Mutating a Minibinder Against a MoaD/ThiS Family Protein

The target is a MoaD/ThiS family protein from a Dehalococcoidia bacterium. Its site combines exposed leucines with aspartates and accessible backbone groups, faced by a helical binder of 70 residues.

Target: MRVAIVPHFEQLRVLVNYDGQVTLGTSSSSLPAFYAPWPDAKEKGFAAIDVEGDTLRALLAEVGSRYKQAGVDFEPICPITRELKLDYDVFVNGKNFVLLNHGLEVKLKDGDEVKILADTLGHC

Starting binder: SSLSSLSEKELEDIYNEVKAKVDEHKDANIDIEGPKVKSALIRRILEKIIRKKNLKVLPDELLFEVEARQ

In silico complex, binder last:
């Protein structure tokens, strides 16, 4: 699947196979390292990439792999347990992934929005 | 038994944190998803609390106690 990666501070907004005009927001104030895997996103507001597969897991694995190659600590899927690390939360169209019938195995559809956040429950 | 490391106030504070986080997801129509999906959300919230506060409790025992207080 093809996705648009939209970095914003400590989160990624991901648009799945979008086909409309997307006016992405103003320039981000995120740290330069957060943009390291996405050279186009700093100037354009997003980066378009291809992901092998169509599941939420496939998307998260690709994102984590690209950050790892860039030397940035942003790897949502634990390589040992194969589960989402507790430091992260993931939402599909505003719905927490644990509320989806297939969880990480949910198939993403055209127009889906995935949000990947770090430490969203750290204040619980 | 692992819950014996927690005071009643600590249990109440944990319950209130969980309730607040679950209420944030009410727009996600949790009742349609069924009780197993709601328990999965609560369990994940509790695992984050256990790690953040370095609690010495079993997640399943804390989950049972929290669900019993609903």
């Amino acid at each position: 699947m093809r996705v648009a990666i939209v970095p914003h501070f400590e989160q990624l907004r991901v648009l799945v196979n979008y086909d409309g005009q997307v006016t992405l927001g103003t320039s981000s104030s995120s740290l330069p390292a957060f943009y390291a895997p996405w050279p186009d996103a700093k100037e354009k507001g997003f980066a378009a990439i291809d992901v092998e597969g169509d599941t939420l897991r496939a998307l998260l694995a690709e994102v984590g792999s690209r950050y790892k190659q860039a030397g940035v600590d942003f790897e949502p899927i634990c390589p040992i347990t194969r589960e989402l690390k507790l430091d992260y939360d993931v939402f599909v169209n505003g719905k927490n992934f644990v509320l989806l019938n297939h969880g990480l195995e949910v198939k993403l559809k055209d127009g889906d929005e995935v949000k990947i956040l770090a430490d969203t429950l750290g204040h619980c | 038994s692992s819950l014996s490391s927690l005071s009643e106030k600590e249990l109440e504070d944990i319950y209130n944190e969980v309730k607040a986080k679950v209420d944030e997801h009410k727009d996600a129509n949790i009742d349609i998803e069924g009780p197993k999906v709601k328990s999965a959300l609560i369990r994940r919230i509790l695992e984050k609390i256990i790690r953040k506060k370095n609690l010495k409790v079993l997640p399943d025992e804390l989950l049972f106690e929290v669900e019993a207080r609903q």

All structures and binding effects here are computed, not measured. Each round mutates the binder and is compared with the working design, the best so far.

Q: Round 1 makes Glu33Ser and Leu41Val. Glu33 forms a salt bridge with target Lys95, and Leu41 rests against target Val98. What happens?

A: Predicted affinity falls sharply, and no reliable pose emerges. Lost charge pairing or shorter hydrophobic reach could be responsible.

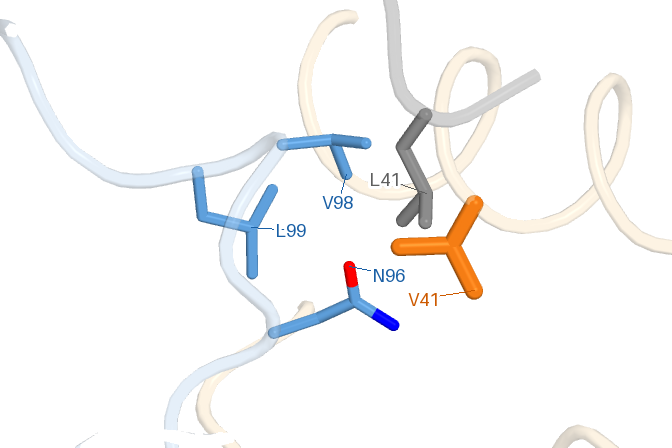
Leu41Val near Asn96, Val98 and Leu99, with the old side chain gray, the new one orange and target residues blue. In every panel, a dashed line is a polar contact in that particular model; only those that persist from model to model count as bonds in the text.

Q: Round 2 tries Ile42Glu and Asn54Asp, where neither residue keeps contact with the target. What follows?

A: Predicted binding is essentially unchanged, and the starting design stays. The new carboxylates also find no partner, which probably explains it.

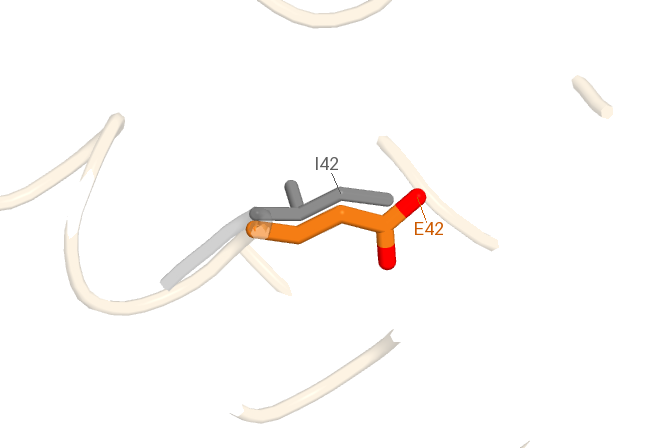
Ile42Glu, with no target residue close enough to draw.

Q: Round 3 makes Val37Ala and Glu47Lys in helix 2. Val37 touches target Leu99, and Glu47 target Leu86. How do they fare?

A: Predicted binding is improved, and this becomes the working design. Both contacts persist. Lysine may suit the acidic surroundings of target Leu86, or alanine may ease the fit; their shares are unknown.

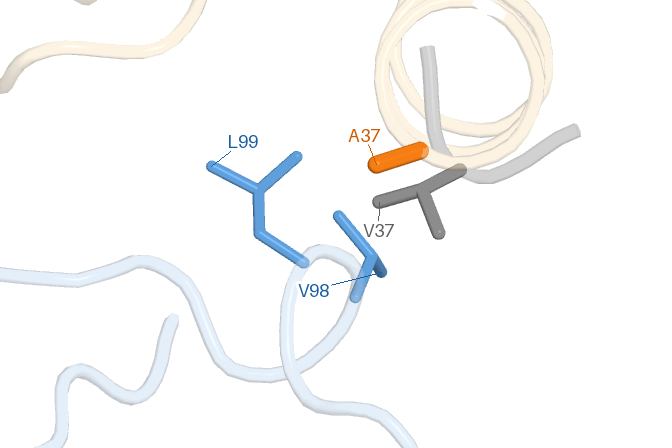
Val37Ala beside target Val98 and Leu99.

Q: Round 4 combines His25Trp, Ala28Met and Arg44Lys. His25 hydrogen-bonds to target Asn96, and Ala28 grazes Gly94. Arg44 hydrogen-bonds to the backbone of target Lys85 and Tyr88, lies against Leu86 and Phe97, and pairs with Asp89. What is predicted?

A: The variant is predicted to bind far more weakly, with no dependable placement. Lysine keeps the charge but lacks arginine's broad, hydrogen-bonding guanidinium group, one possible cause.

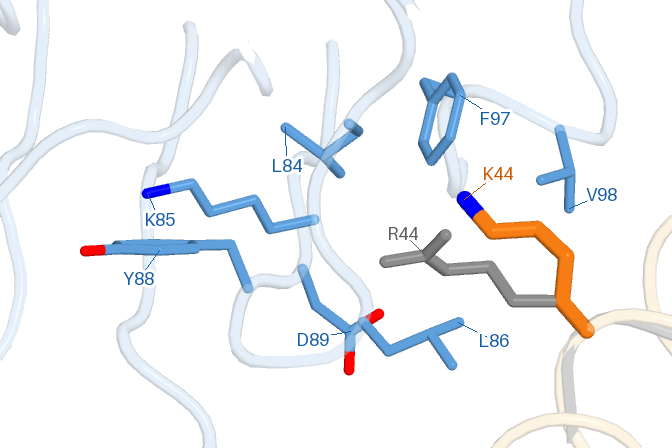
Arg44Lys overlaid on the working pose, near target Lys85, Tyr88 and Asp89.

Q: Round 5 pairs Ala28Met with Leu41Asn. Ala28 skims target Gly94, while Leu41 contacts Val98 and Leu99. What results?

A: Predicted affinity drops steeply, leaving the pose uncertain. Asparagine may give up hydrophobic contact without compensation in this setting.

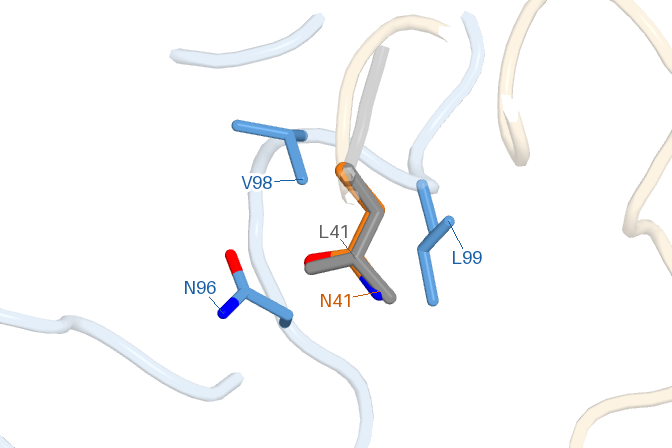
Leu41Asn near target Asn96, Val98 and Leu99.

Q: Round 6 makes Ala28Met, near target Gly94, and Arg44Lys, at the salt bridge to Asp89. How does this pair do?

A: It is predicted to weaken binding greatly, and no pose is trustworthy. Round 4's loss therefore does not require Trp25.

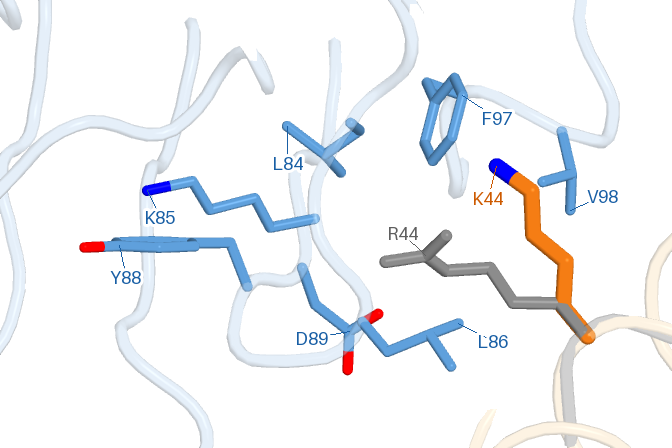
Arg44Lys overlaid on the working pose, near target Leu86, Asp89 and Phe97.

Q: Round 7 joins His25Trp, Ala28Met and Leu41Asn, whose original residues meet target Asn96, Gly94 and the Val98–Leu99 patch respectively. What happens?

A: Predicted affinity rises greatly, and all three enter the working design. The binder shifts: Trp25 lies against target Asp89 and Phe91, Met28 contacts Leu117 and makes a backbone hydrogen bond to Lys115, and Asn41 hydrogen-bonds to Asn96.

Binder Ile30 now meets target Phe91, Asp31 bonds backbone to backbone with Gly94, and Ala40 reaches Leu99. Glu33 loses its salt bridge, and Ala37 most of its contact.

Only Trp25 distinguishes this from round 5, so it is decisive in this combination, though untested alone. Its broad ring plausibly supports a pose in which Asn41 takes over His25's former partner.

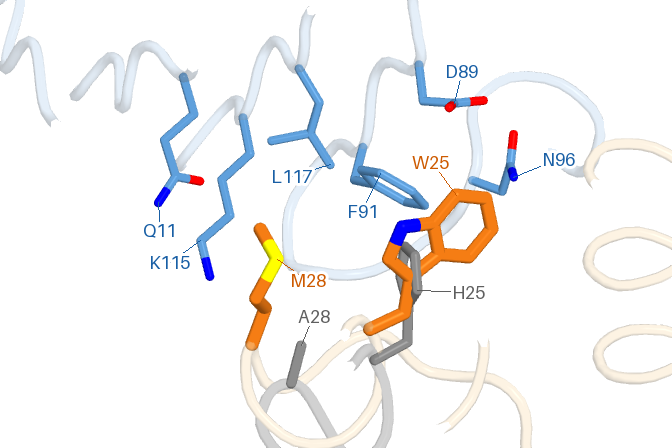
His25Trp and Ala28Met, with the binders superimposed, near target Asp89, Phe91, Lys115 and Leu117.

Q: Round 8 tries Lys36Arg and Lys48Ala. Lys36 brushes target Leu99; Lys48 touches Leu86, hydrogen-bonds to its backbone and pairs with Asp89 and Asp119. What follows?

A: Predicted binding is much reduced, without a credible pose. Alanine cannot make Lys48's polar interactions, making it the likelier cause.

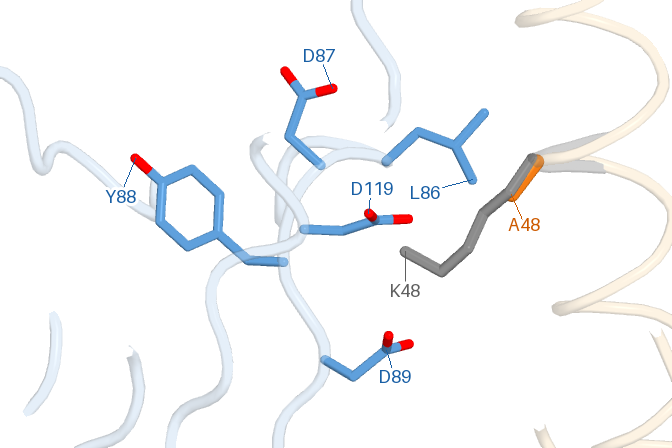
Lys48Ala overlaid on the working pose, near target Leu86, Asp89 and Asp119.

Q: Round 9 makes Ala37Val and Arg44Lys. Ala37 just reaches target Leu99, and Arg44 still grips Asp89 and nearby backbone. What is the effect?

A: Predicted affinity plunges, and the placement is unresolved. Lysine is again suspect, although valine might crowd the shifted interface.

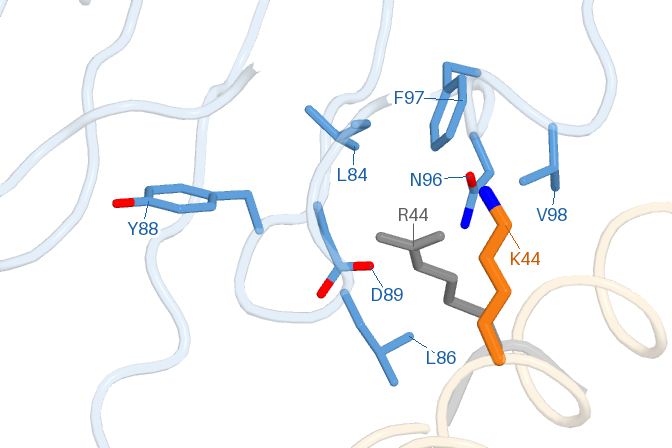
Arg44Lys overlaid on the working pose, near target Tyr88, Asp89 and Asn96.

Q: Round 10 combines Ala40Asn, Arg44Tyr and Lys48His. Ala40 sits against target Leu99, while Arg44 and Lys48 both engage Leu86 and Asp89. How does it fare?

A: Far weaker binding is predicted, with no settled pose. Tyrosine and mostly neutral histidine probably cannot replace the positive charges, and asparagine may suit Leu99 poorly.

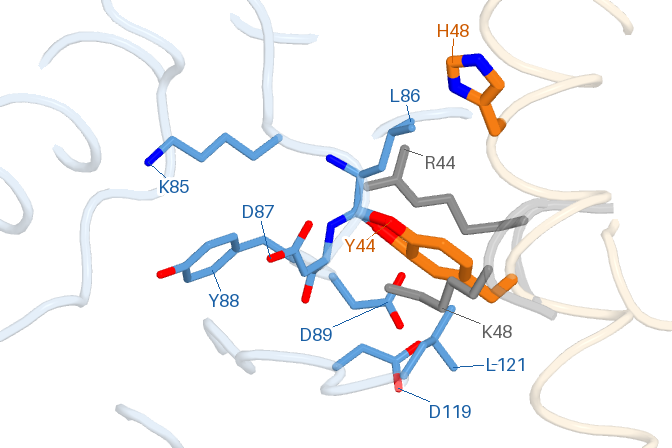
Arg44Tyr and Lys48His near target Leu86, Asp87, Asp89 and Asp119.

Q: Round 11 makes Ile30Val, Lys47Met and Lys52Ile. The originals touch target Phe91, Leu86 and, faintly, Leu121 respectively. What results?

A: Predicted binding is severely reduced, and the docking is doubtful. Shorter reach toward Phe91, or less positive charge near an acidic surface, could explain it.

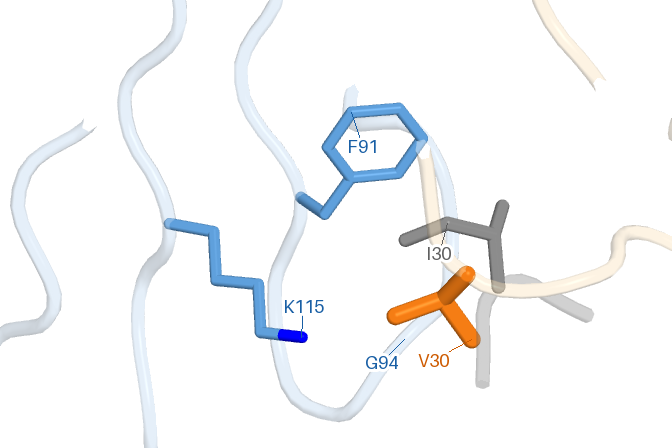
Ile30Val near target Phe91, Gly94 and Lys115.

Q: Round 12 tries Asn29Gly and Glu67Leu. Asn29 grazes target Gly94; Glu67, in helix 3, has no lasting target contact. What happens?

A: The variant is predicted to bind more tightly and becomes the working design. Gly29 still only grazes Gly94, and Leu67 gains no partner, so the contacts do not explain this.

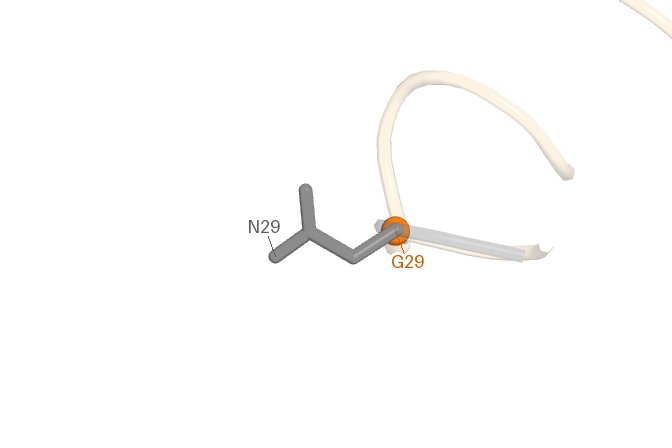
Asn29Gly, with no target residue close enough to draw.

Q: Round 13 combines Lys21His, Asp31Asn and Arg51Ile. Lys21 pairs with target Asp119, Asp31 bonds to Gly94 through the backbone, and Arg51 touches Leu86 and pairs with Asp87. What is predicted?

A: Predicted affinity falls a long way, with no reliable pose. Lost salt bridges are the likelier reason, since asparagine retains the backbone groups.

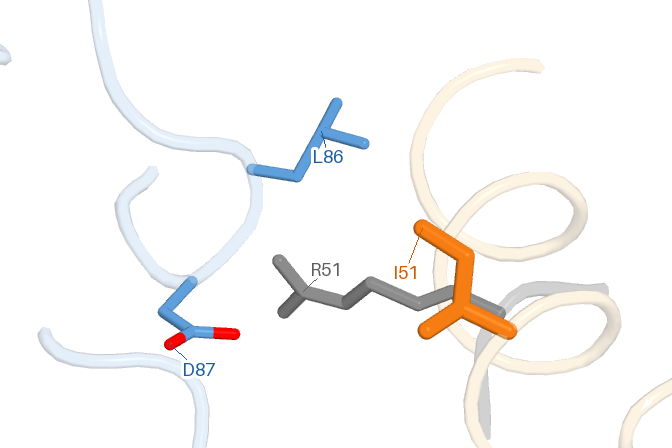
Arg51Ile beside target Leu86 and Asp87.

Q: Round 14 pairs Ser5Asn, which lacks a steady target contact, with Arg44Lys, facing target Asp89. What follows?

A: The pair is predicted to weaken binding heavily, leaving placement unclear. With Ser5 outside the interface, this points more directly at losing Arg44.

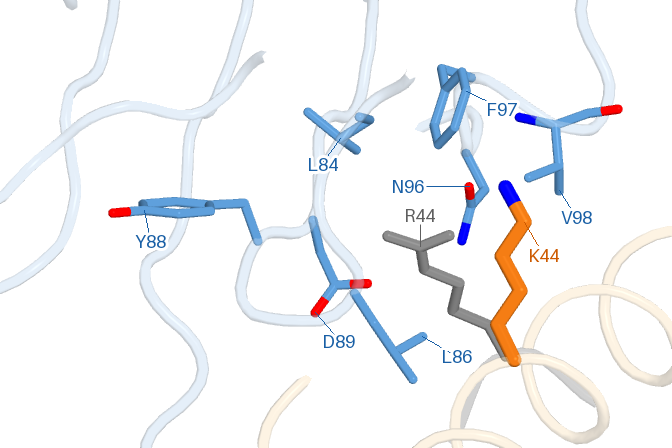
Arg44Lys overlaid on the working pose, near target Leu84, Tyr88 and Asp89.

Q: Round 15 makes Ile32Met and Arg44Lys. Ile32 holds no target contact, while Arg44 bonds to the backbone of target Lys85 and Tyr88. What results?

A: Predicted binding is again greatly reduced, without a convincing pose. Lysine probably cannot bridge those backbone groups and Asp89 together.

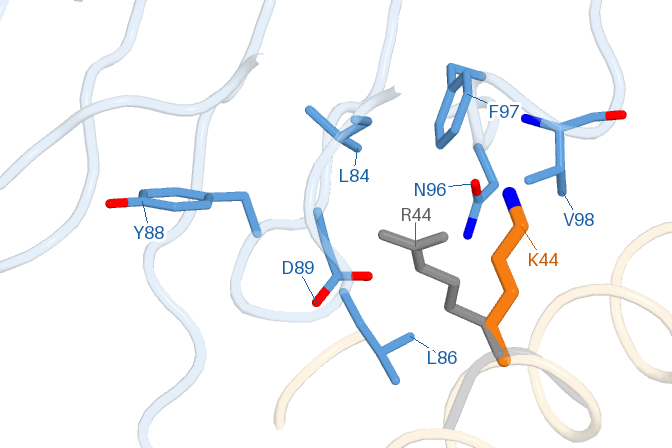
Arg44Lys overlaid on the working pose, near target Leu86, Tyr88 and Asp89.

Q: Round 16 tries Glu33Ser and Arg44Lys. Glu33 now has no stable partner; Arg44 retains its network around target Asp89. How do they do?

A: Much weaker binding is predicted, and no pose holds. Arg44Lys is never tested alone, but every variant containing it fares this way.

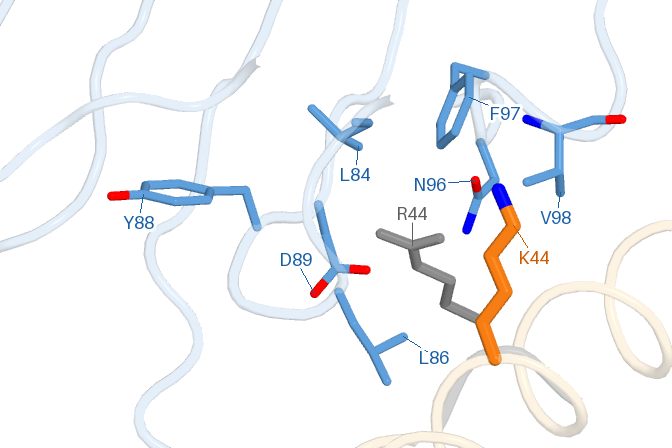
Arg44Lys overlaid on the working pose, near target Asp89, Phe97 and Val98.

Q: Round 17 makes Met28Phe and Ile45Val. Met28 touches target Leu117 and makes a backbone hydrogen bond to Lys115; Ile45 has no steady target contact. What happens?

A: Predicted affinity falls. Phe28 keeps both interactions and adds target Gln11, Val45 gains none, and binder Asn41 stops packing against Asn96. The rigid ring may nudge the binder, or valine may loosen its core.

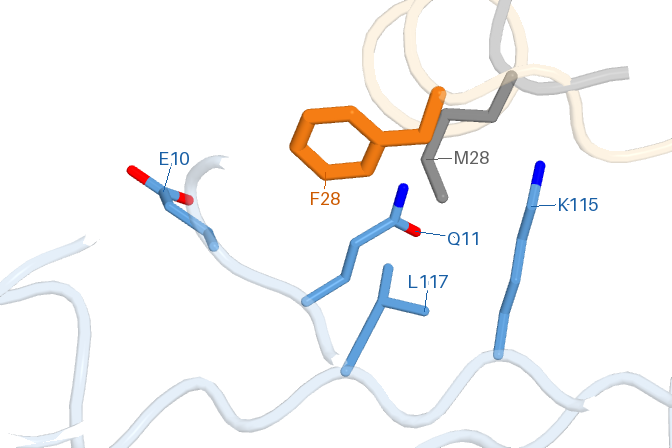
Met28Phe near target Gln11, Lys115 and Leu117.

The best design comes from round 12 and carries His25Trp, Ala28Met, Asn29Gly, Val37Ala, Leu41Asn, Glu47Lys and Glu67Leu. It is predicted to bind far more tightly than the start, with a confidently modelled interface.

Final binder: SSLSSLSEKELEDIYNEVKAKVDEWKDMGIDIEGPKAKSANIRRILKKIIRKKNLKVLPDELLFEVLARQ

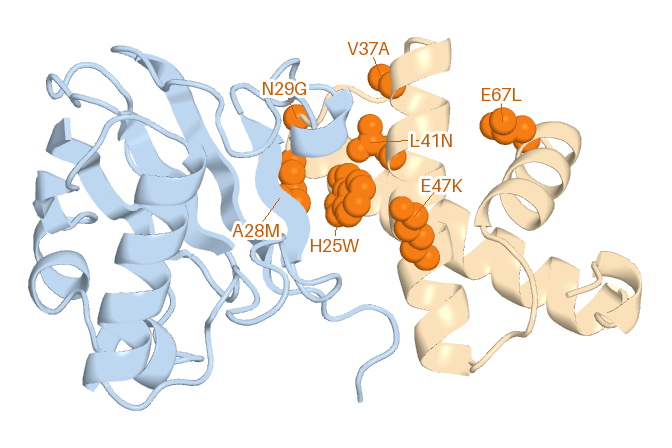
The final complex, with the target pale blue, the binder pale orange and side chains that differ from the start as orange spheres.

Against this target, the predictions favor long, positive side chains around Leu86 and the aspartates. Binder Arg44 has the strongest support, joining Asp89 to nearby target backbone. Lys48 also pairs with Asp89, Arg51 with Asp87 and Lys21 with Asp119, while Lys47 lies against Leu86.

They also favor hydrophobic Trp25 and Ile30 over target Phe91, flexible Met28 against Leu117, and polar Asn41 at Asn96, with Trp25, Met28 and Asn41 taken as a set. Small Ala40 and Lys36 cover target Leu99, and the backbone of Asp31 meets Gly94. The predictions argue against replacing Arg44, even with lysine, stripping the other positive charges, or introducing Met28 and Asn41 without Trp25, though these lessons all come from combined mutations.